Designing a nanobody against a Stenotrophomonas DUF4189 protein

The target was a DUF4189 domain-containing protein from Stenotrophomonas, and the sequence used may represent only one domain of it. The binder was a nanobody of 114 residues. All structures and changes in binding described here were predicted, and none was measured.

Target sequence: MGCAPIPGASSGGAAQQSPPPPPQPTGEWIKTWGGIAVSASTSDAGVSTGHRSKKEAERKAVSECAASGASDCKVSMTYFNQCVSWVIPSGRTGNGLSGIGTGPTPGDAERAAQGVCKNDKPGACAPVYANCTEPLFRKY

Starting nanobody: QVQLVETGGGLVQPGGSLRLSCTASGFTQLPLFLTWYRQAPGKQRELVAVITRNGDEKNYTDSVRGRFTISRDNTKNMVYLQMNSLKPEDTAVYYCNVFLRGSWGQGTQVTVSS

Co-folded model of the target and the binder:
């Protein structure tokens, strides 16, 4: 007589048939936003950081840019849960190209900004602004 | 009409201190970035320091970091540069400006010499 499956005997070992449900989350990670706005006509700027929405980051950056009287402020960049760096040509000859970059660390953001920036003398472009936004944990 | 007037330069010995002031007129409110630049004889003008409107971000060129402090008073439309531990290499005409503006005041001479 070979070992035939006995239905009643195997059902006791079937307690492993349903895995436990996955853990329920206890909260969520929320993006925090920053923004940069510039006025082409006045060369003024505005920055914002730590906002819970892209729209608010944009609105705040434009508002700060316009605070000195500029009427043509436009959003140049928004970012979330990362760092930003803004660098400009260091010689002020009127040549060159400013750079804004983002990345997960301040060093990464500056490296990105320097890659966009075209300096007007030998060496690196000069940093003028840097910031980071961090995700926010909200408990349920 | 926008005008920028720098004051406070002078002759000091190495290790000395100076405080530069800049009066900015012709603005209803000062722009986000206020800057100090300097120009040594025979060299291009270079950025020294920058400060944001609320003072929450300040940046310096490496050669002055830890020795110079930029500050601003938005109610008086003033920007300042406190210069400590001065070195002969700091000898230059110092200029304040608003961000990216293409015209300059007369500047103020700083000379560091024994």
């Amino acid at each position: 007589m070979g070992c035939a499956p006995i239905p009643g005997a195997s059902s006791g070992g079937a307690a492993q048939q349903s895995p436990p449900p996955p853990p329920q989350p206890t909260g969520e990670w929320i993006k925090t936003w920053g923004g940069i706005a510039v006025s082409a006509s006045t060369s003024d700027a505005g920055v914002s950081t730590g906002h819970r929405s892209k729209k608010e980051a944009e609105r705040k950056a434009v508002s700060e840019c316009a605070a000195s009287g500029a009427s043509d402020c436009k959003v140049s960049m928004t970012y979330f849960n990362q760092c930003v760096s803004w660098v400009i040509p260091s010689g002020r000859t009127g040549n060159g190209l400013s750079g804004i970059g983002t990345g997960p660390t301040p060093g990464d953001a500056e490296r990105a900004a320097q890659g966009v920036c075209k300096n007007d003398k030998p060496g690196a472009c000069a940093p003028v602004y840097a910031n980071c936004t961090e995700p926010l944990f909200r408990k349920y | 009409q926008v005008q920028l007037v720098e004051t406070g330069g002078g002759l000091v010995q190495p290790g000395g201190s100076l405080r530069l002031s800049c009066t900015a007129s012709g603005f209803t409110q000062l722009p986000l970035f206020l800057t100090w630049y300097r120009q040594a004889p025979g060299k291009q003008r270079e950025l020294v320091a920058v400060i944001t409107r609320n003072g929450d971000e300040k940046n310096y060129t490496d050669s002055v970091r830890g020795r110079f402090t930029i500050s601003r008073d938005n109610t008086k439309n003033m920007v300042y540069l406190q210069m400590n531990s001065l070195k002969p290499e700091d000898t230059a005409v110092y200029y304040c400006n608003v961000f990216l503006r293409g015209s300059w005041g007369q500047g103020t001479q700083v000379t560091v010499s024994s």

Numbering runs sequentially along each chain, without an antibody scheme. The site combined a strand running from Ser43 to Val47, a helix bearing Glu64 and Ala67, and a largely hydrophobic strand surface formed by Trp86, Ile88, Val128 and Tyr129, with Arg92 on a loop. The nanobody met it with all three of its binding loops, CDR1 to CDR3. Below, substitutions are always in the binder, and the partners they touch belong to the target.

1. The first variant combined Leu32 to Asn in CDR1 with Phe99 to Leu in CDR3. Leu32 had lain along Ala45, Gly46 and Val47, its backbone hydrogen-bonded to Asp44, while Phe99 had rested on Trp86, Ile88 and Val128. The predicted effect on binding was positive, and this variant became the current lead. Asn32 traded nonpolar contact for a hydrogen bond to the Ala45 backbone and kept the bond to Asp44. Leu99 retained Trp86 and Val128, leaving Ile88 to the binder's Leu100. Either the added polar contact or a better fit in CDR3 could have been responsible.

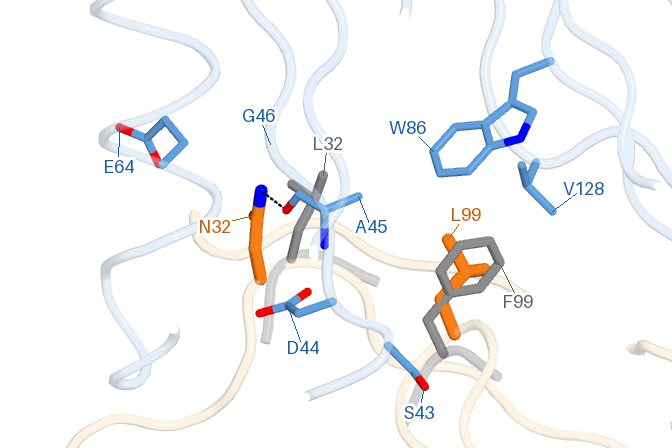
Leu32 to Asn and Phe99 to Leu near target Asp44, Ala45, Trp86 and Val128, with old side chains gray, new ones orange and target residues blue. Only one of the repeated predictions is pictured each time, with dashes for its possible hydrogen bonds; the text counts only contacts that most of the models share.

2. Asn32, with its hydrogen bonds to Asp44 and Ala45, was next changed to Tyr. The substitution was evaluated computationally, and the call was favorable, making this the current lead. Tyr32 gave up those bonds but spread across Gly46, Val47 and Glu64. Nearby, the binder's Thr28 and Gln29 formed backbone hydrogen bonds with Ser68 and Ala67. Glycine has no side chain and can leave room for a flat ring, so tyrosine probably gained by covering the space between strand and helix.

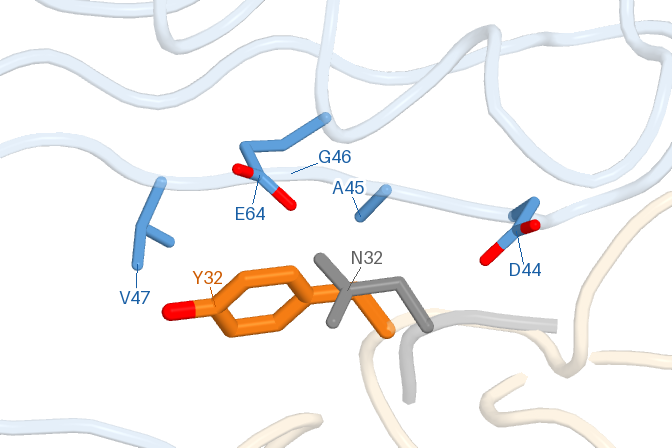
Asn32 to Tyr beside target Asp44, Ala45, Gly46, Val47 and Glu64.

3. Asn59 in CDR2, which touched Pro127 and hydrogen-bonded to the Val128 backbone, was changed to Ile. Computed binding was essentially unaltered, and the current lead stayed. Ile59 lay against Pro127, Val128 and Tyr129, so added hydrophobic contact apparently offset the lost hydrogen bond.

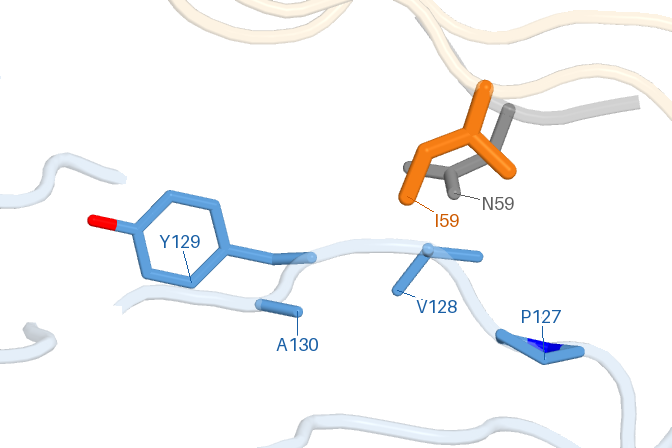
Asn59 to Ile beside target Pro127, Val128 and Tyr129.

4. This variant carried Gln29 to Asn, Tyr32 to Gly and Leu100 to Thr. Gln29 had contacted Ala67, Tyr32 had covered Gly46, Val47 and Glu64, and Leu100 had touched Ile88 while bonding to Ser43 through its backbone. Grafting these onto the current lead greatly loosened its predicted grip. Asn29 made no lasting contact, Gly32 offered only a backbone bond to Asp44, and Thr100 kept only Ile88. All three side chains had shrunk, and the loss of buried surface was a likely cause.

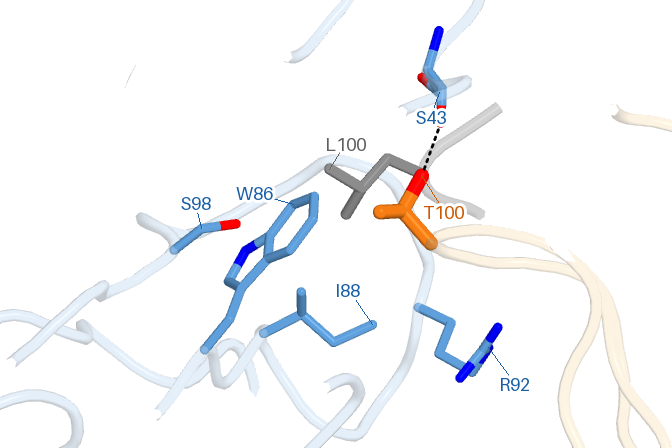
Leu100 to Thr among target Ser43, Trp86, Ile88 and Arg92.

5. Pro31 to Asp, Arg53 to Pro and Val98 to Pro were tried together. Pro31 had touched Asp44 and Ser68, and Val98 also met Asp44. Arg53, in CDR2, had formed a salt bridge with Glu64 and a hydrogen bond to its backbone. The predicted effect was strongly negative, and no reliable binding arrangement emerged. Asp31 may have been repelled by Asp44, and proline could not replace the arginine's charge. The new prolines may also have distorted the binder's backbone.

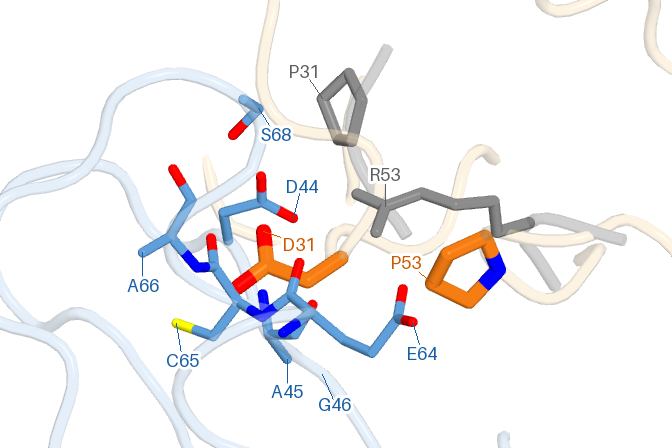
Pro31 to Asp and Arg53 to Pro, laid onto the earlier design's pose, near target Asp44, Glu64 and Ser68.

6. The next substitutions were Pro31 to Tyr, Tyr32 to Phe and Thr52 to Arg. Pro31 had met Asp44 and Ser68, Tyr32 had spanned strand and helix, and Thr52 in CDR2 had only grazed Tyr129. The computed call was very unfavorable. Phe32 retained the tyrosine's partners and added Asp44 and Ala45, while Arg52 made only marginal contact. Tyr31 kept Asp44 but lost Ser68, and the binder's backbone bonds to Ala67 and Ser68 disappeared. Removing the rigid proline may have reshaped CDR1, but the contacts did not explain so large a drop.

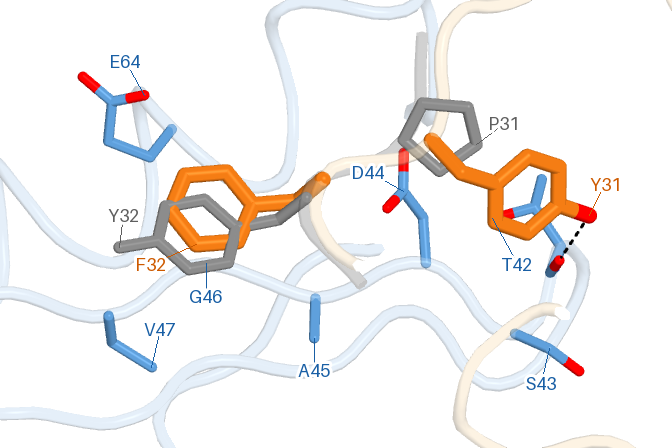
Tyr32 to Phe and Pro31 to Tyr near target Asp44, Ala45, Gly46, Val47 and Glu64.

7. Tyr32 to Val was combined with Val50 to Phe and Leu99 to Tyr. Tyr32 had covered Gly46, Val47 and Glu64, Val50 in CDR2 had brushed Pro127 and Val128, and Leu99 had sat against Trp86 and Val128. Computed binding was much weaker, and the nanobody could not be placed with confidence. Valine probably underfilled the tyrosine's space, while two new rings may have crowded the surface around Val128.

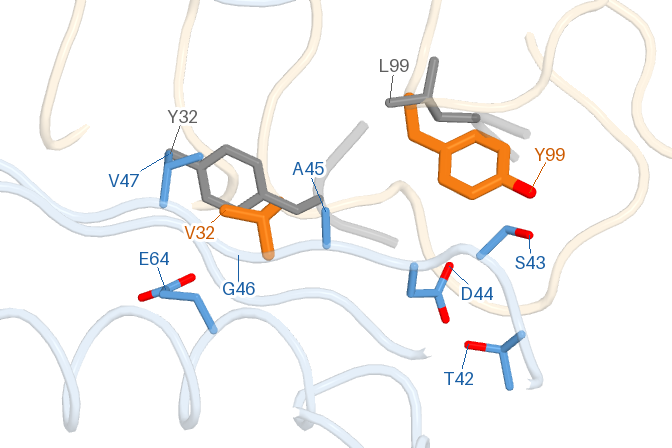
Tyr32 to Val and Leu99 to Tyr, with target Ser43 to Val47 and Glu64.

8. Two conservative substitutions followed, Phe27 to Tyr in CDR1 and Leu99 to Ile. Phe27 had lightly touched Ser68, and Leu99 had contacted Trp86 and Val128. Adding them to the current lead loosened its modelled grip. Both new residues kept the same partners, although the binder's backbone bonds to Ala67 and Ser68 were lost. Isoleucine branches closer to the backbone than leucine and may have fitted less well, but the contacts gave no clear explanation.

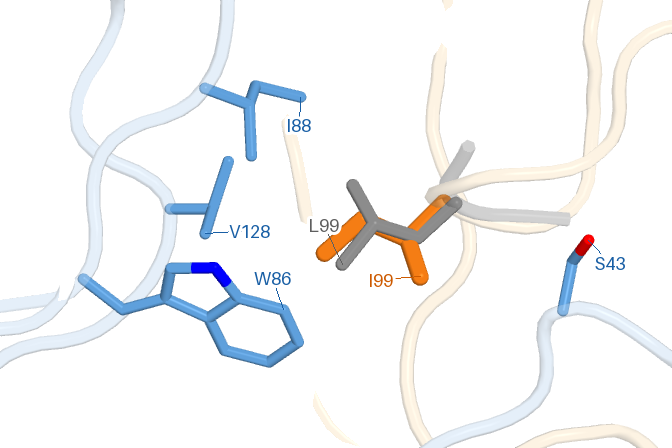
Leu99 to Ile beside target Trp86, Ile88 and Val128.

9. Tyr32 was returned to Leu, together with Leu100 to Phe. The old residues had touched Gly46, Val47 and Glu64, and Ser43 and Ile88, respectively. The effect on predicted binding was sharply negative. Leu32 still reached all the tyrosine's partners, and Phe100 lay against Ser43, Trp86 and Ile88. However, the backbone bond from position 100 to Ser43 was gone, as were those from CDR1 to Ala67 and Ser68. Touching more residues did not ensure a better fit, and the bulkier Phe100 may have shifted the binder.

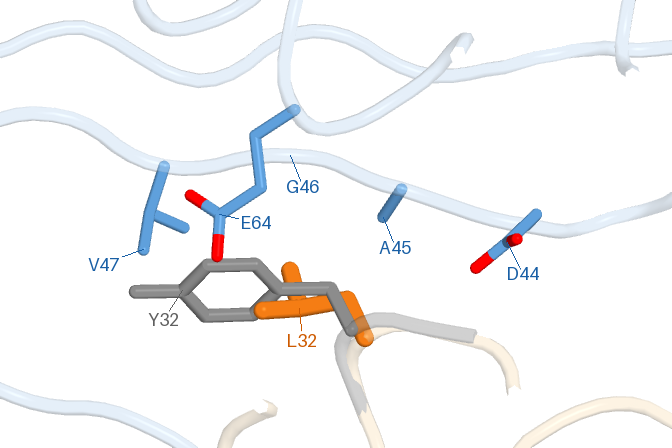
Tyr32 to Leu beside target Ala45, Gly46, Val47 and Glu64.

10. Tyr32 to Phe was paired with Phe33 to Val. Next to the tyrosine in CDR1, Phe33 had reached Ala45, Val47, Trp86, Val128 and Tyr129. On evaluation, the prediction was highly unfavorable. Val33 retained only Val128, and Phe32 lost Gly46 and Glu64 while picking up Asp44 and Ala45. The ring at position 33 had bridged several target strands, so its removal was a plausible cause, though it was not tested alone.

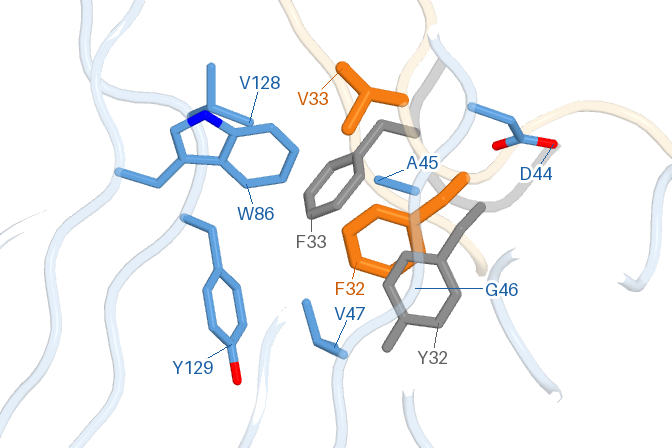
Tyr32 to Phe and Phe33 to Val near target Ala45, Val47, Trp86, Val128 and Tyr129.

11. This variant changed Thr28 to Leu, Tyr32 to Ile and Phe33 to Leu, all in CDR1. Thr28 had touched and hydrogen-bonded to Ser68, and the two rings had covered the surface from Glu64 across to Trp86 and Tyr129. The calculation gave far weaker binding and no dependable structure for the complex. The replacements were hydrophobic, which suggested that this surface also needed the size and flatness of aromatic rings.

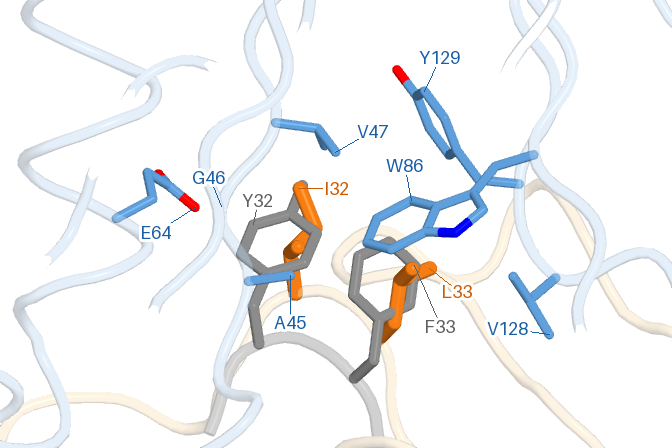
Tyr32 to Ile and Phe33 to Leu with target Gly46, Val47, Glu64, Trp86 and Tyr129.

12. Leu30 to Val in CDR1 came with Val98 to Thr and Arg101 to Pro in CDR3. Leu30 had just reached Ser68, Val98 had rested on Asp44, and Arg101 had skimmed Ser43. These substitutions weakened the current lead's predicted hold. Val30 remained peripheral, Thr98 had no steady partner, and Pro101 lay against Arg92 and bonded to it through the backbone. That new contact seemingly did not make up for losses at Asp44, Ala67 and Ser68.

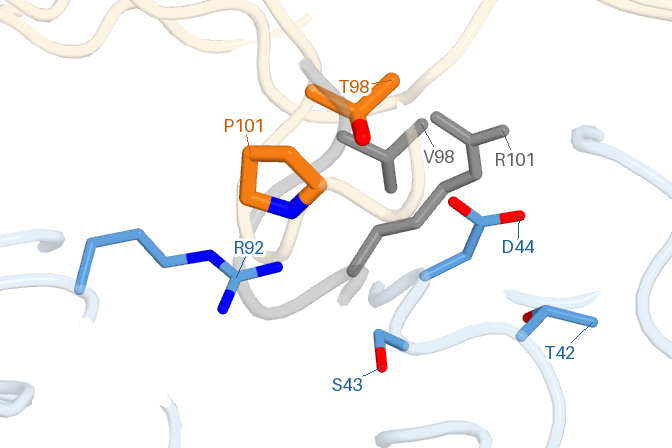
Arg101 to Pro and Val98 to Thr near target Ser43, Asp44 and Arg92.

13. Phe27 to Gln, Phe33 to Tyr and Leu100 to Ala were introduced together. Phe27 had been at the edge of Ser68, Phe33 in the hydrophobic cluster around Trp86, and Leu100 against Ser43 and Ile88. The modelled effect was strongly negative, and the binder's position became uncertain. A hydroxyl at position 33 may have been hard to bury, alanine offered little to Ile88, and losing Phe27 may have unsettled CDR1.

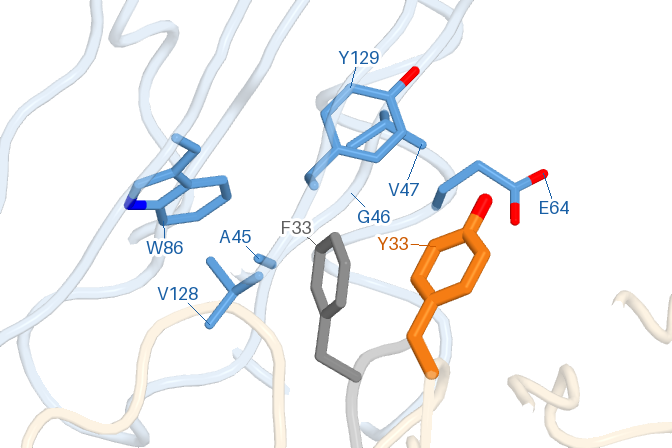
Phe33 to Tyr among target Ala45, Val47, Trp86, Val128 and Tyr129.

14. Tyr32 to Val and Phe33 to Met replaced the ring over Gly46 and the ring against Trp86 and Tyr129. The computed verdict was very unfavorable, with no trustworthy placement on the target. A short valine and a flexible methionine probably could not reproduce the broad, rigid surface of the aromatic pair.

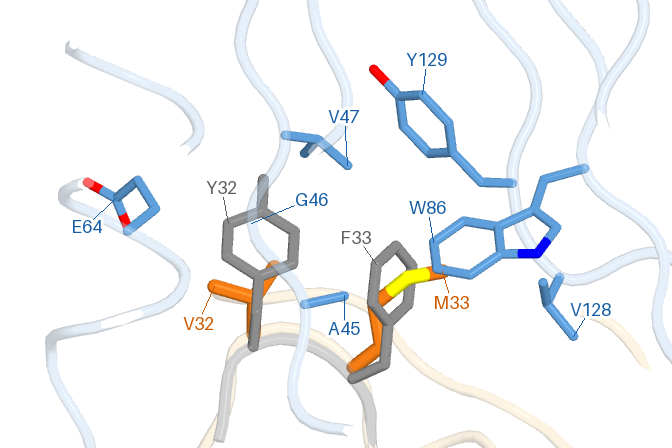
Phe33 to Met and Tyr32 to Val with target Gly46, Val47, Trp86, Val128 and Tyr129.

15. Phe27 to Trp was combined with Asn54 to Arg and Asn59 to Ile, both in CDR2. Phe27 had grazed Ser68, Asn54 had no consistent partner, and Asn59 had touched Pro127 and bonded to the Val128 backbone. Computed binding was tighter, and this variant became the current lead. Arg54 formed a salt bridge with Glu64, despite lying near the like-charged Lys60. Ile59 again covered Pro127, Val128 and Tyr129, and Trp27 stayed marginal. Since Ile59 alone had been neutral, the salt bridge was an attractive but unproven explanation. The backbone bonds to Ala67 and Ser68 were lost here too, so they were evidently dispensable.

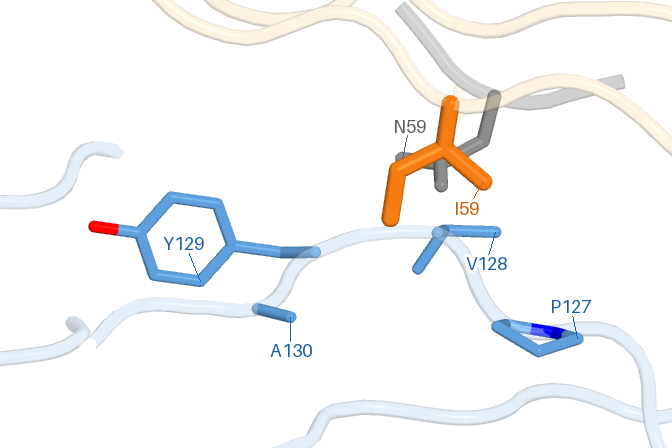
Asn59 to Ile with target Pro127, Val128, Tyr129 and Ala130.

Variant 15 was the best design overall, with a confidently modelled interface and much better predicted binding than the start. It carried Phe27 to Trp, Leu32 to Tyr (by way of Asn), Asn54 to Arg, Asn59 to Ile and Phe99 to Leu.

Final nanobody: QVQLVETGGGLVQPGGSLRLSCTASGWTQLPYFLTWYRQAPGKQRELVAVITRRGDEKIYTDSVRGRFTISRDNTKNMVYLQMNSLKPEDTAVYYCNVLLRGSWGQGTQVTVSS

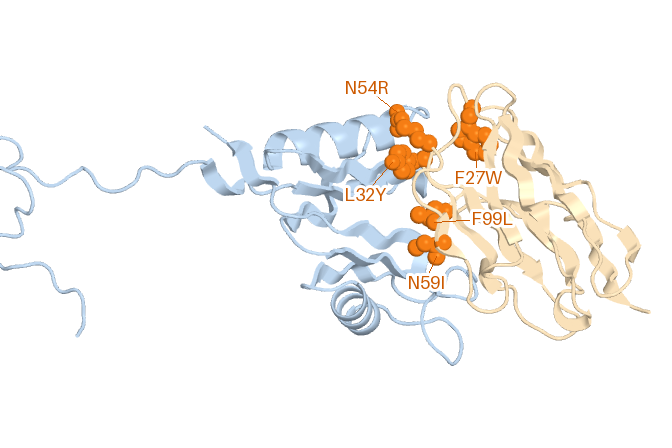
The final complex, with the target pale blue, the binder pale orange and side chains that differ from the start as orange spheres.

For this target, the predictions favored an aromatic pair in the binder's CDR1: Tyr32 over the target's Gly46, Val47 and Glu64, and Phe33 against its Trp86 and Tyr129. In CDR3 they favored leucines at 99 and 100, on the hydrophobic surface around Trp86. In CDR2 they favored arginines at 53 and 54 facing the target's Glu64, while position 59 accepted either a hydrogen-bonding Asn or a hydrophobic Ile.

The predictions argued against replacing either ring, changing the size or branching of those leucines, exchanging Pro31 for an acidic or bulky residue, or putting proline at 53, 98 or 101. These warnings came from combined substitutions and are therefore tentative for any one position. The best-isolated gain was tyrosine over asparagine at position 32.